# Reading a Nanobody Interface on a Stappiaceae Transcriptional Regulator

## The target and its site

The target is a transcriptional regulator from Stappiaceae, a family of bacteria; the sequence used here may be only one domain of it.

Target sequence: MESESQLGLATVLSVCNGPSSLSRKLGGHPTPQAISQWNRVPAERVPEISNVTGVPRHVIRPDLYQVPSLAREQSSSSPQTSKNVGVDP

The binder is a nanobody, a single antibody domain that reaches its target with three loops, CDR1, CDR2 and CDR3.

Starting nanobody: QVQLVESGGGLVQAGGTLKLSCAASGSSSDFVYMAWYRQAPGKQRELVASIFVNGPTNYADSVKGRFTISKDNAENTLYLRMNSLKPEDTAVYYCKAIRLADGGYARYWGQGTQVTVSS

Residues are numbered sequentially along each chain, not by an antibody scheme. Every statement about binding here is drawn from computed structure models, with no laboratory measurement behind it. Whether any of these designs really binds is unknown.

In the starting model, the nanobody sits on a helix near the target's N-terminus. That helix offers small and greasy side chains, including Leu7, Ala10, Thr11 and Leu13, and target Val55 and Val59 lie close by. Binder Phe52 and Val53 (CDR2) and Leu100 and Tyr105 (CDR3) cover much of this surface. At the acidic end, binder Lys96 and Arg107 form salt bridges with target Glu2.

Each variant below is compared with the incumbent, the design with the strongest predicted binding so far. Swaps are carried forward only when their variant replaces it.

## CDR1 position 32 and CDR3 position 104

The first variant combines V32N and G104A. Binder Val32 lies against target Thr11, while Gly104 only grazes target Val59. Predicted binding is stronger, so both swaps are carried forward. Asn32 now hydrogen-bonds to Thr11, a plausible gain because both side chains are polar. Ala104 makes marginal contact with target Val67. The pose also shifts: Tyr33 trades target Leu7 for Ser3 and Glu4, Lys96 gains a salt bridge with Glu4, Asn54 leaves Leu13, and Leu100 leaves Thr11. The two swaps cannot be credited separately.

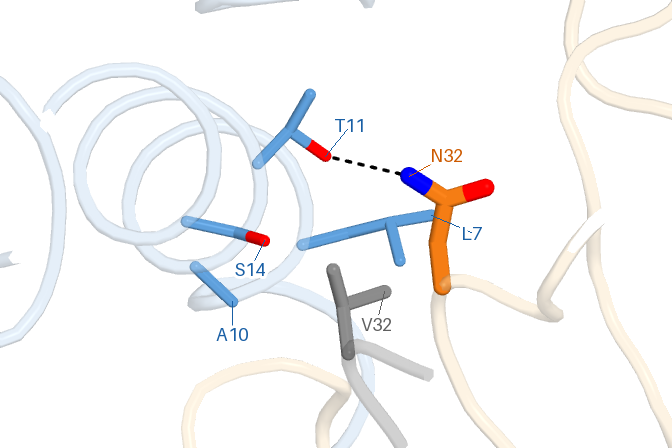
Close-up of V32N with target residues Leu7, Ala10, Thr11 and Ser14; the old side chain is gray, the new one orange and the target blue. Only one of the repeated predictions is pictured each time, with dashes for its possible hydrogen bonds; the text follows the consensus of the predictions, so the two can differ.

## Positions 53 and 100, with neighbours in CDR1 and CDR3

The next variant pairs V53F with L100Y. In the incumbent, binder Val53 rests on target Ala10 and Ser14, and Leu100 rests on target Val59. Together the swaps are predicted to be severely harmful, and the incumbent stands. The model no longer places the binder with confidence, so there are no new contacts to read. Two larger aromatic rings may simply not fit the present arrangement.

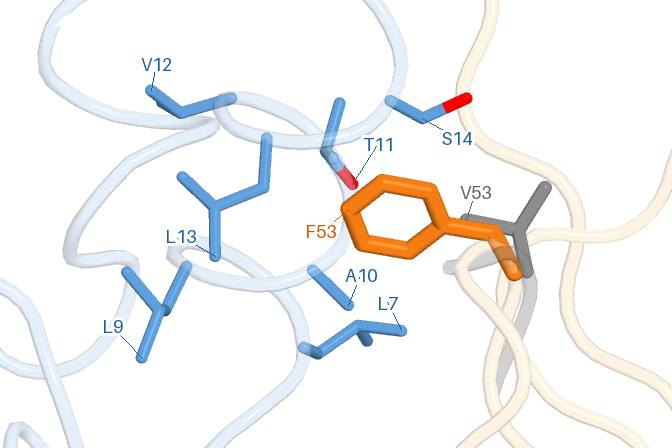
V53F laid onto the earlier design's pose, near target Leu7, Ala10, Leu13 and Ser14.

V53F returns with D30N. Val53 still touches target Ala10 and Ser14, whereas binder Asp30 has no steady target contact. This variant is predicted to diminish binding greatly, and neither swap is kept. No trustworthy placement emerges. Since Asp30 contributes little directly, the extra bulk at position 53 is the likelier problem, though the pair does not prove it.

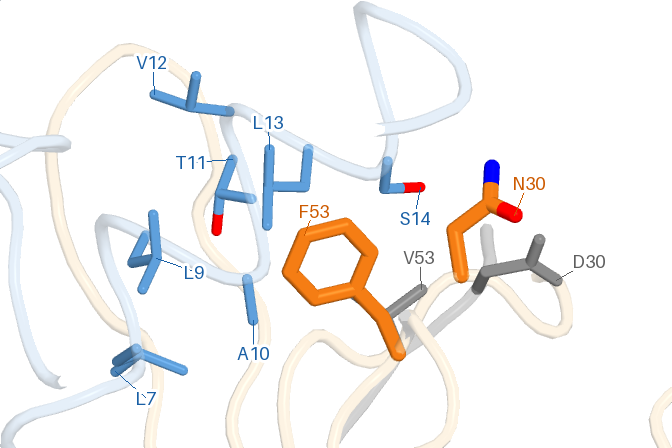
V53F and D30N laid onto the earlier design's pose, near target Ala10, Thr11, Leu13 and Ser14.

L100Y is then tried with M34R. Leu100 covers target Val59, and binder Met34 makes no steady contact. Predicted binding is far weaker, so the incumbent remains. The model again fails to settle on an interface. A charged arginine replacing greasy Met34 could disturb the binder itself, but the contacts cannot separate that from the effect of Tyr100.

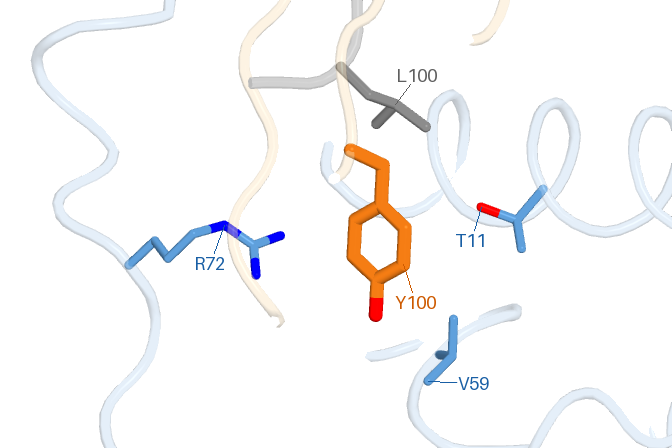
Close-up of L100Y with target residues Thr11, Val59 and Arg72.

Another variant joins V53I to R107Y. Val53 meets target Ala10 and Ser14, and binder Arg107 holds a salt bridge with target Glu4. The combination is predicted to be strongly harmful and is dropped. Its interface cannot be modelled reliably. Val to Ile is a modest change, so losing the positive charge opposite Glu4 is the more likely cause, as tyrosine cannot form that salt bridge.

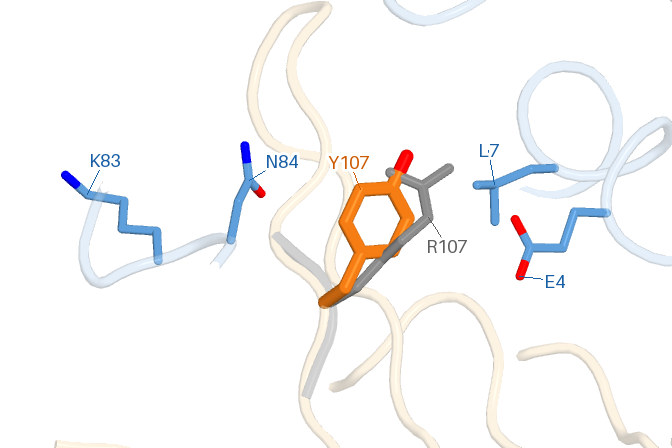
R107Y laid onto the earlier design's pose, near target Glu4, Leu7, Lys83 and Asn84.

D30N and L100Y come together next. Asp30 has no steady partner on the target, and Leu100 sits on Val59. The pair is predicted to diminish binding by a wide margin; the incumbent is unchanged. No dependable pose results. L100Y has now failed beside three different partners, which suggests that a tyrosine here is poorly accommodated while the rest of this interface stays as it is.

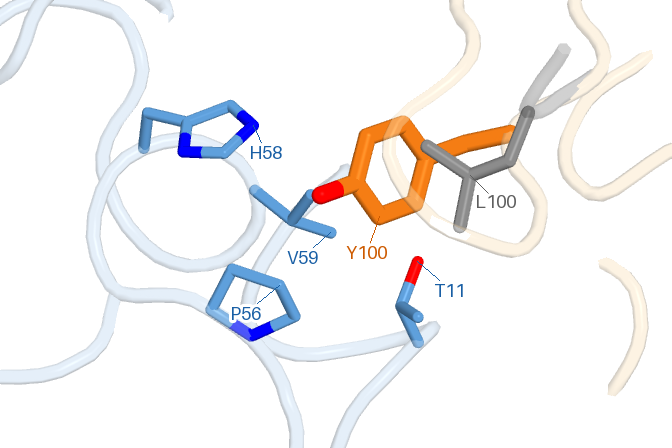
L100Y laid onto the earlier design's pose, near target Thr11, Pro56, His58 and Val59.

## Position 105 and the surrounding CDR3

The following variant carries L100A and Y105R. Leu100 touches target Val59. Tyr105 does more: it lies against target Leu7 and Val59, hydrogen-bonds to Thr11, and its side chain also hydrogen-bonds to the backbone of Val59. Predicted binding is much weaker, and both swaps are discarded. The modelled interface dissolves. Arginine puts a charge where an aromatic ring met greasy residues, while alanine leaves less surface to cover Val59; either could contribute.

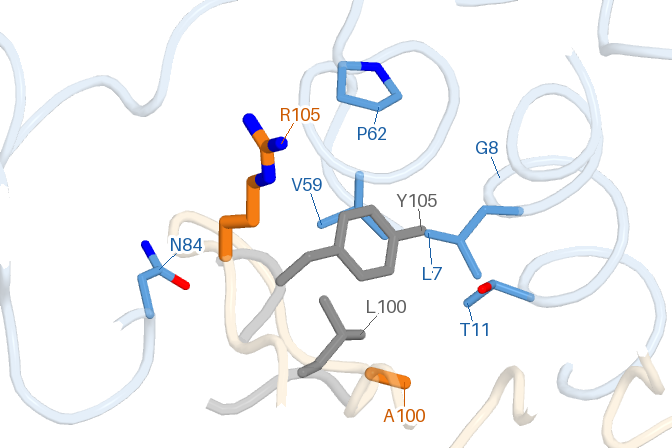
Y105R and L100A laid onto the earlier design's pose, near target Leu7, Gly8, Thr11 and Val59.

N58T and A101Y alter quieter positions. Binder Asn58 has only a marginal contact with target Gln6, and Ala101 has no lasting one. Even so, the variant is predicted to be severely harmful, and the incumbent holds. No confident arrangement is found. The contacts do not explain so large a loss; the jump from small alanine to bulky tyrosine may disturb CDR3.

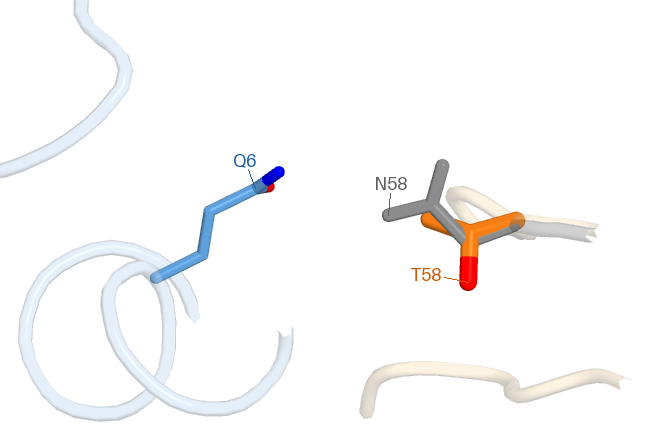
N58T laid onto the earlier design's pose, with target Gln6.

Three swaps come next: N32Q, G103R and Y105E. Asn32 hydrogen-bonds to target Thr11, Gly103 uses its backbone to hydrogen-bond to target His58, and Tyr105 keeps the contacts just described. Together they are predicted to diminish binding sharply, and none is retained. The model gives no reliable pose. Glutamate's negative charge is a poor stand-in for an aromatic ring against Leu7 and Val59, though the other two swaps may share the blame.

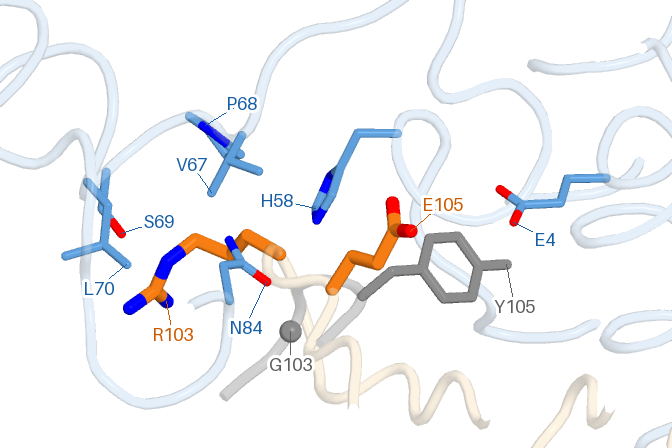
Y105E and G103R laid onto the earlier design's pose, near target Glu4, His58, Val67 and Asn84.

## Three loops over the helix

Now N32V, V53F and L100Y are combined. Asn32 hydrogen-bonds to target Thr11, Val53 contacts Ala10 and Ser14, and Leu100 covers Val59. This variant is predicted to boost binding and becomes the incumbent, with all three swaps carried forward. Val32 moves onto target Leu7, Phe53 onto Leu13 and Ser14, and Tyr100 onto Thr11, Val15 and Val55. The pose shifts, with Asn54 regaining Leu13 and Tyr105 resting on Thr11, while Tyr33 and Lys96 give up their contacts with Ser3 and Glu4.

The comparison is instructive. V53F and L100Y failed together when position 32 was asparagine, so N32V makes the difference for that pair. Nonpolar valine probably suits a pose built on greasy contacts better.

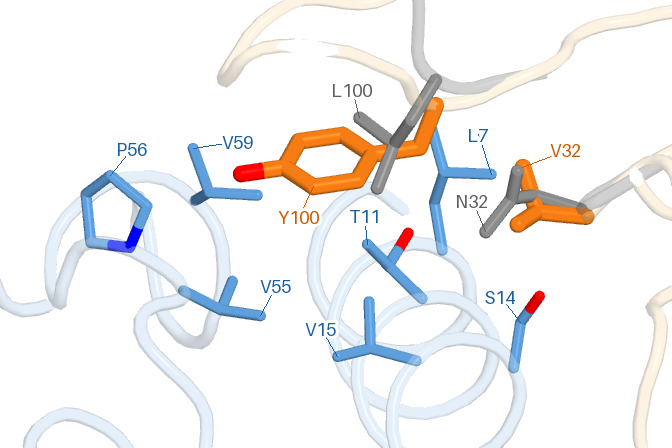
L100Y and N32V, with the old binder laid onto the new pose, near target Leu7, Thr11, Val15 and Val55.

The next variant changes three contact residues: F53T, N54S and Y100N. Phe53 lies on target Leu13 and Ser14, Asn54 on Ala10 and Leu13, and Tyr100 on Thr11, Val15 and Val55. Predicted binding is far weaker, so the incumbent stays. No interface is modelled with confidence. Small polar side chains replace two aromatic rings, which probably strips away much of the greasy contact.

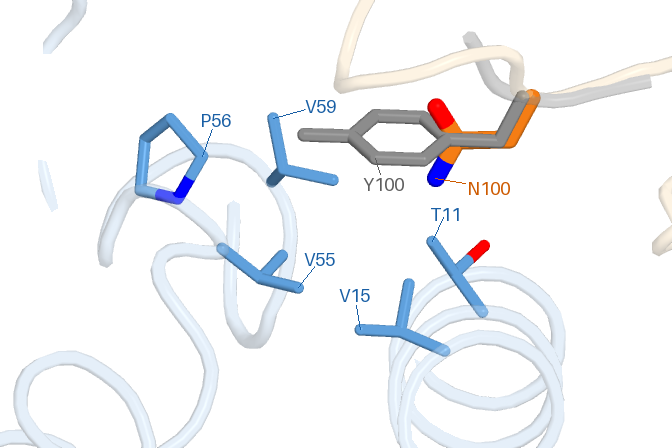
Y100N laid onto the earlier design's pose, near target Thr11, Val15, Val55 and Val59.

Y33A, F52Y and F53P follow. Tyr33 meets target Leu7, Phe52 spans Gln6, Leu7 and Ala10, and Phe53 covers Leu13 and Ser14. The set is predicted to be severely harmful and is rejected. The binder has no dependable placement. Alanine and proline both remove aromatic surface, a likely cost, whereas the part played by the milder F52Y remains unclear.

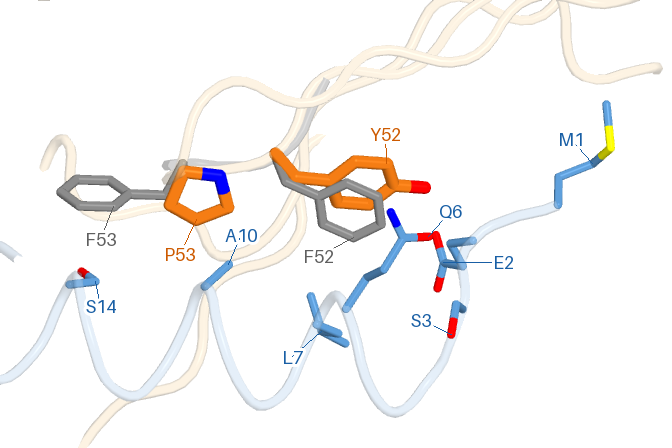
F52Y and F53P laid onto the earlier design's pose, near target Gln6, Leu7, Ala10 and Ser14.

## CDR3 positions 96 and 98, then CDR2 and CDR1

One variant carries K96S and I98M. In the current incumbent, neither Lys96 nor Ile98 keeps a steady target contact. Nevertheless, the pair is predicted to diminish binding severely, and the incumbent survives. The modelled pose is lost, and the contacts do not say why. These side chains may help CDR3 hold its shape.

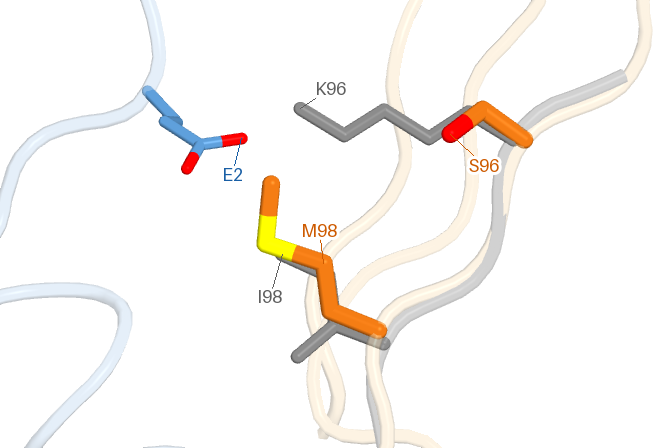
I98M and K96S laid onto the earlier design's pose, near target Glu2.

F52K and F53D put opposite charges side by side in CDR2. Phe52 lies over target Gln6, Leu7 and Ala10, and Phe53 over Leu13 and Ser14. Predicted binding is drastically weaker; neither swap is kept. No credible interface remains. Charged groups are costly to bury against greasy side chains such as Leu7 and Leu13, which probably accounts for the loss.

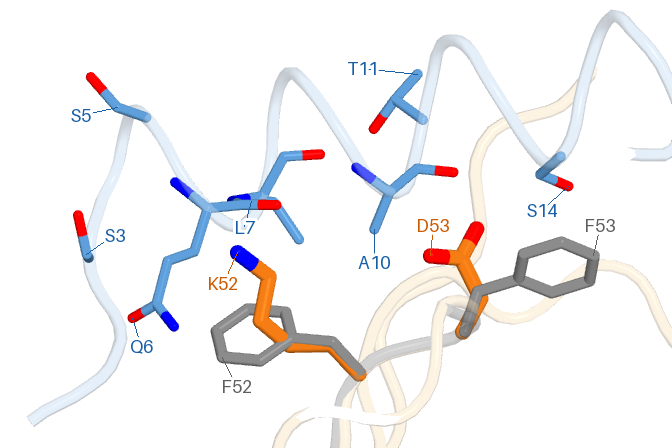
F52K and F53D laid onto the earlier design's pose, near target Gln6, Leu7, Ala10 and Ser14.

D30N and M34R are next. Asp30 grazes target Ser14, and Met34 has no steady target contact. The variant is predicted to be helpful: it becomes the incumbent, and both swaps are carried forward. Asn30 still only brushes Ser14, and Arg34 still has no lasting partner. The pose shifts, but the direct contacts do not explain the gain. Each swap had failed earlier beside L100Y, when the rest of the interface was different.

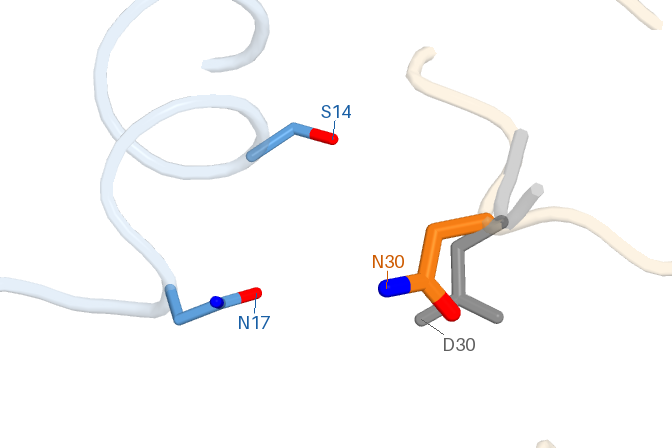
D30N, with the old binder laid onto the new pose, near target Ser14 and Asn17.

## CDR2 and CDR3 at the greasy surface

N30S, F53I and A104P form another variant. Asn30 brushes target Ser14, Phe53 covers Leu13 and Ser14, and Ala104 has no steady contact. Predicted binding is weaker, though the loss is not among the large ones, and the incumbent is kept. Ile53 touches Ala10 and Ser14 but not Leu13, Ser30 still grazes Ser14, and Pro104 finds nothing. The pose shifts and Val32 leaves Thr11. Isoleucine is greasy but lacks the aromatic ring, a plausible part of the cost.

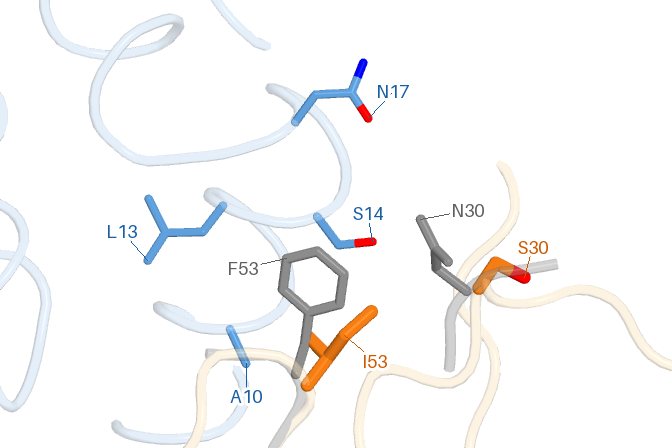
Close-up of F53I and N30S with target residues Ala10, Leu13, Ser14 and Asn17.

Y100V and Y105L replace both CDR3 tyrosines. Tyr100 lies against target Thr11, Val15, Val55 and Val59; Tyr105 lies against Leu7, Thr11 and Val59 and hydrogen-bonds to Thr11. Together the swaps are predicted to be severely harmful, leaving the incumbent in place. The model finds no secure pose. Valine and leucine are greasy, but they lack the aromatic ring and hydroxyl of tyrosine, so greasiness alone is probably not enough.

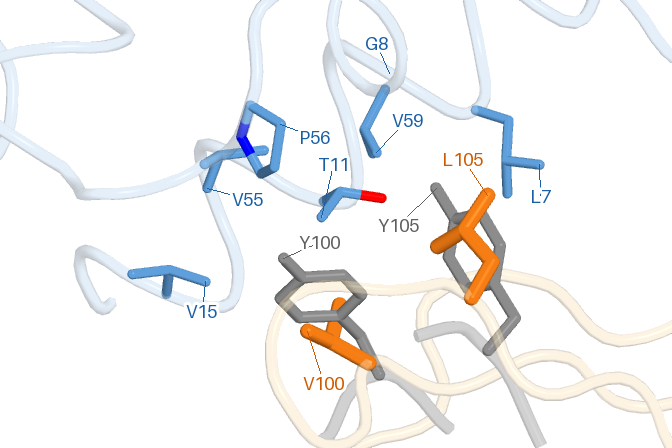
Close-up of Y105L and Y100V with target residues Leu7, Thr11, Val15, Val55 and Val59.

N54I and G103V add greasy bulk. Asn54 sits on target Ala10 and Leu13, while Gly103 has no steady contact. The variant is predicted to diminish binding, plainly but not drastically, and is not adopted. Ile54 contacts Leu13 and Asn17, and Val103 reaches Pro56. Tyr33 and Phe52 also gain contact with Glu2, while Val32 loses Leu7. New contacts therefore do not guarantee a gain; greasy Ile54 beside polar Asn17 may be a poor match.

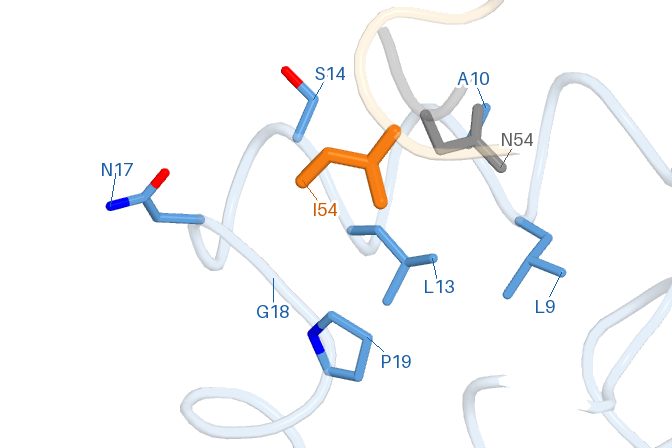
Close-up of N54I with target residues Ala10, Leu13, Ser14 and Asn17.

## The best design and what this target wants

The overall best is the variant that introduced D30N and M34R. Relative to the starting nanobody it carries D30N, M34R, V53F, L100Y and G104A, with Val32 restored. Its predicted binding is far stronger than the start's, and its interface is modelled with confidence.

Final nanobody: QVQLVESGGGLVQAGGTLKLSCAASGSSSNFVYRAWYRQAPGKQRELVASIFFNGPTNYADSVKGRFTISKDNAENTLYLRMNSLKPEDTAVYYCKAIRYADGAYARYWGQGTQVTVSS

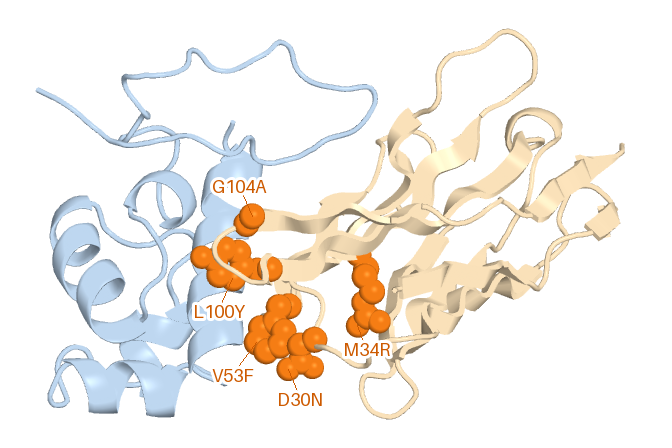
The whole final complex, with the target pale blue, the binder pale orange, and the side chains that differ from the start as orange spheres.

The predictions favor a greasy, largely aromatic binder surface over the target's N-terminal helix and the nearby Val55 and Val59. Binder Phe52 and Phe53 serve Leu7, Ala10 and Leu13, with Tyr33 also on Leu7. Tyr100 and Tyr105 cover Thr11 and the valines, and Tyr105 adds a hydrogen bond to Thr11. Val32 fits between Leu7 and Thr11, while Asn54 suits Ala10 and Leu13 better than the serine or isoleucine tried, although both came with other swaps.

Context matters as much as side-chain type. Phe53 and Tyr100 gained only when they arrived together with Val32; Asn32 had worked with the smaller Val53 and Leu100. The predictions advise against charge at positions 52, 53 and 105, and against small or polar replacements at 53 and 100. They also urge caution at Lys96 and Ile98, which mattered as a pair without steady contacts. Most losses came from combined swaps, so these remain leanings, not rules for single residues.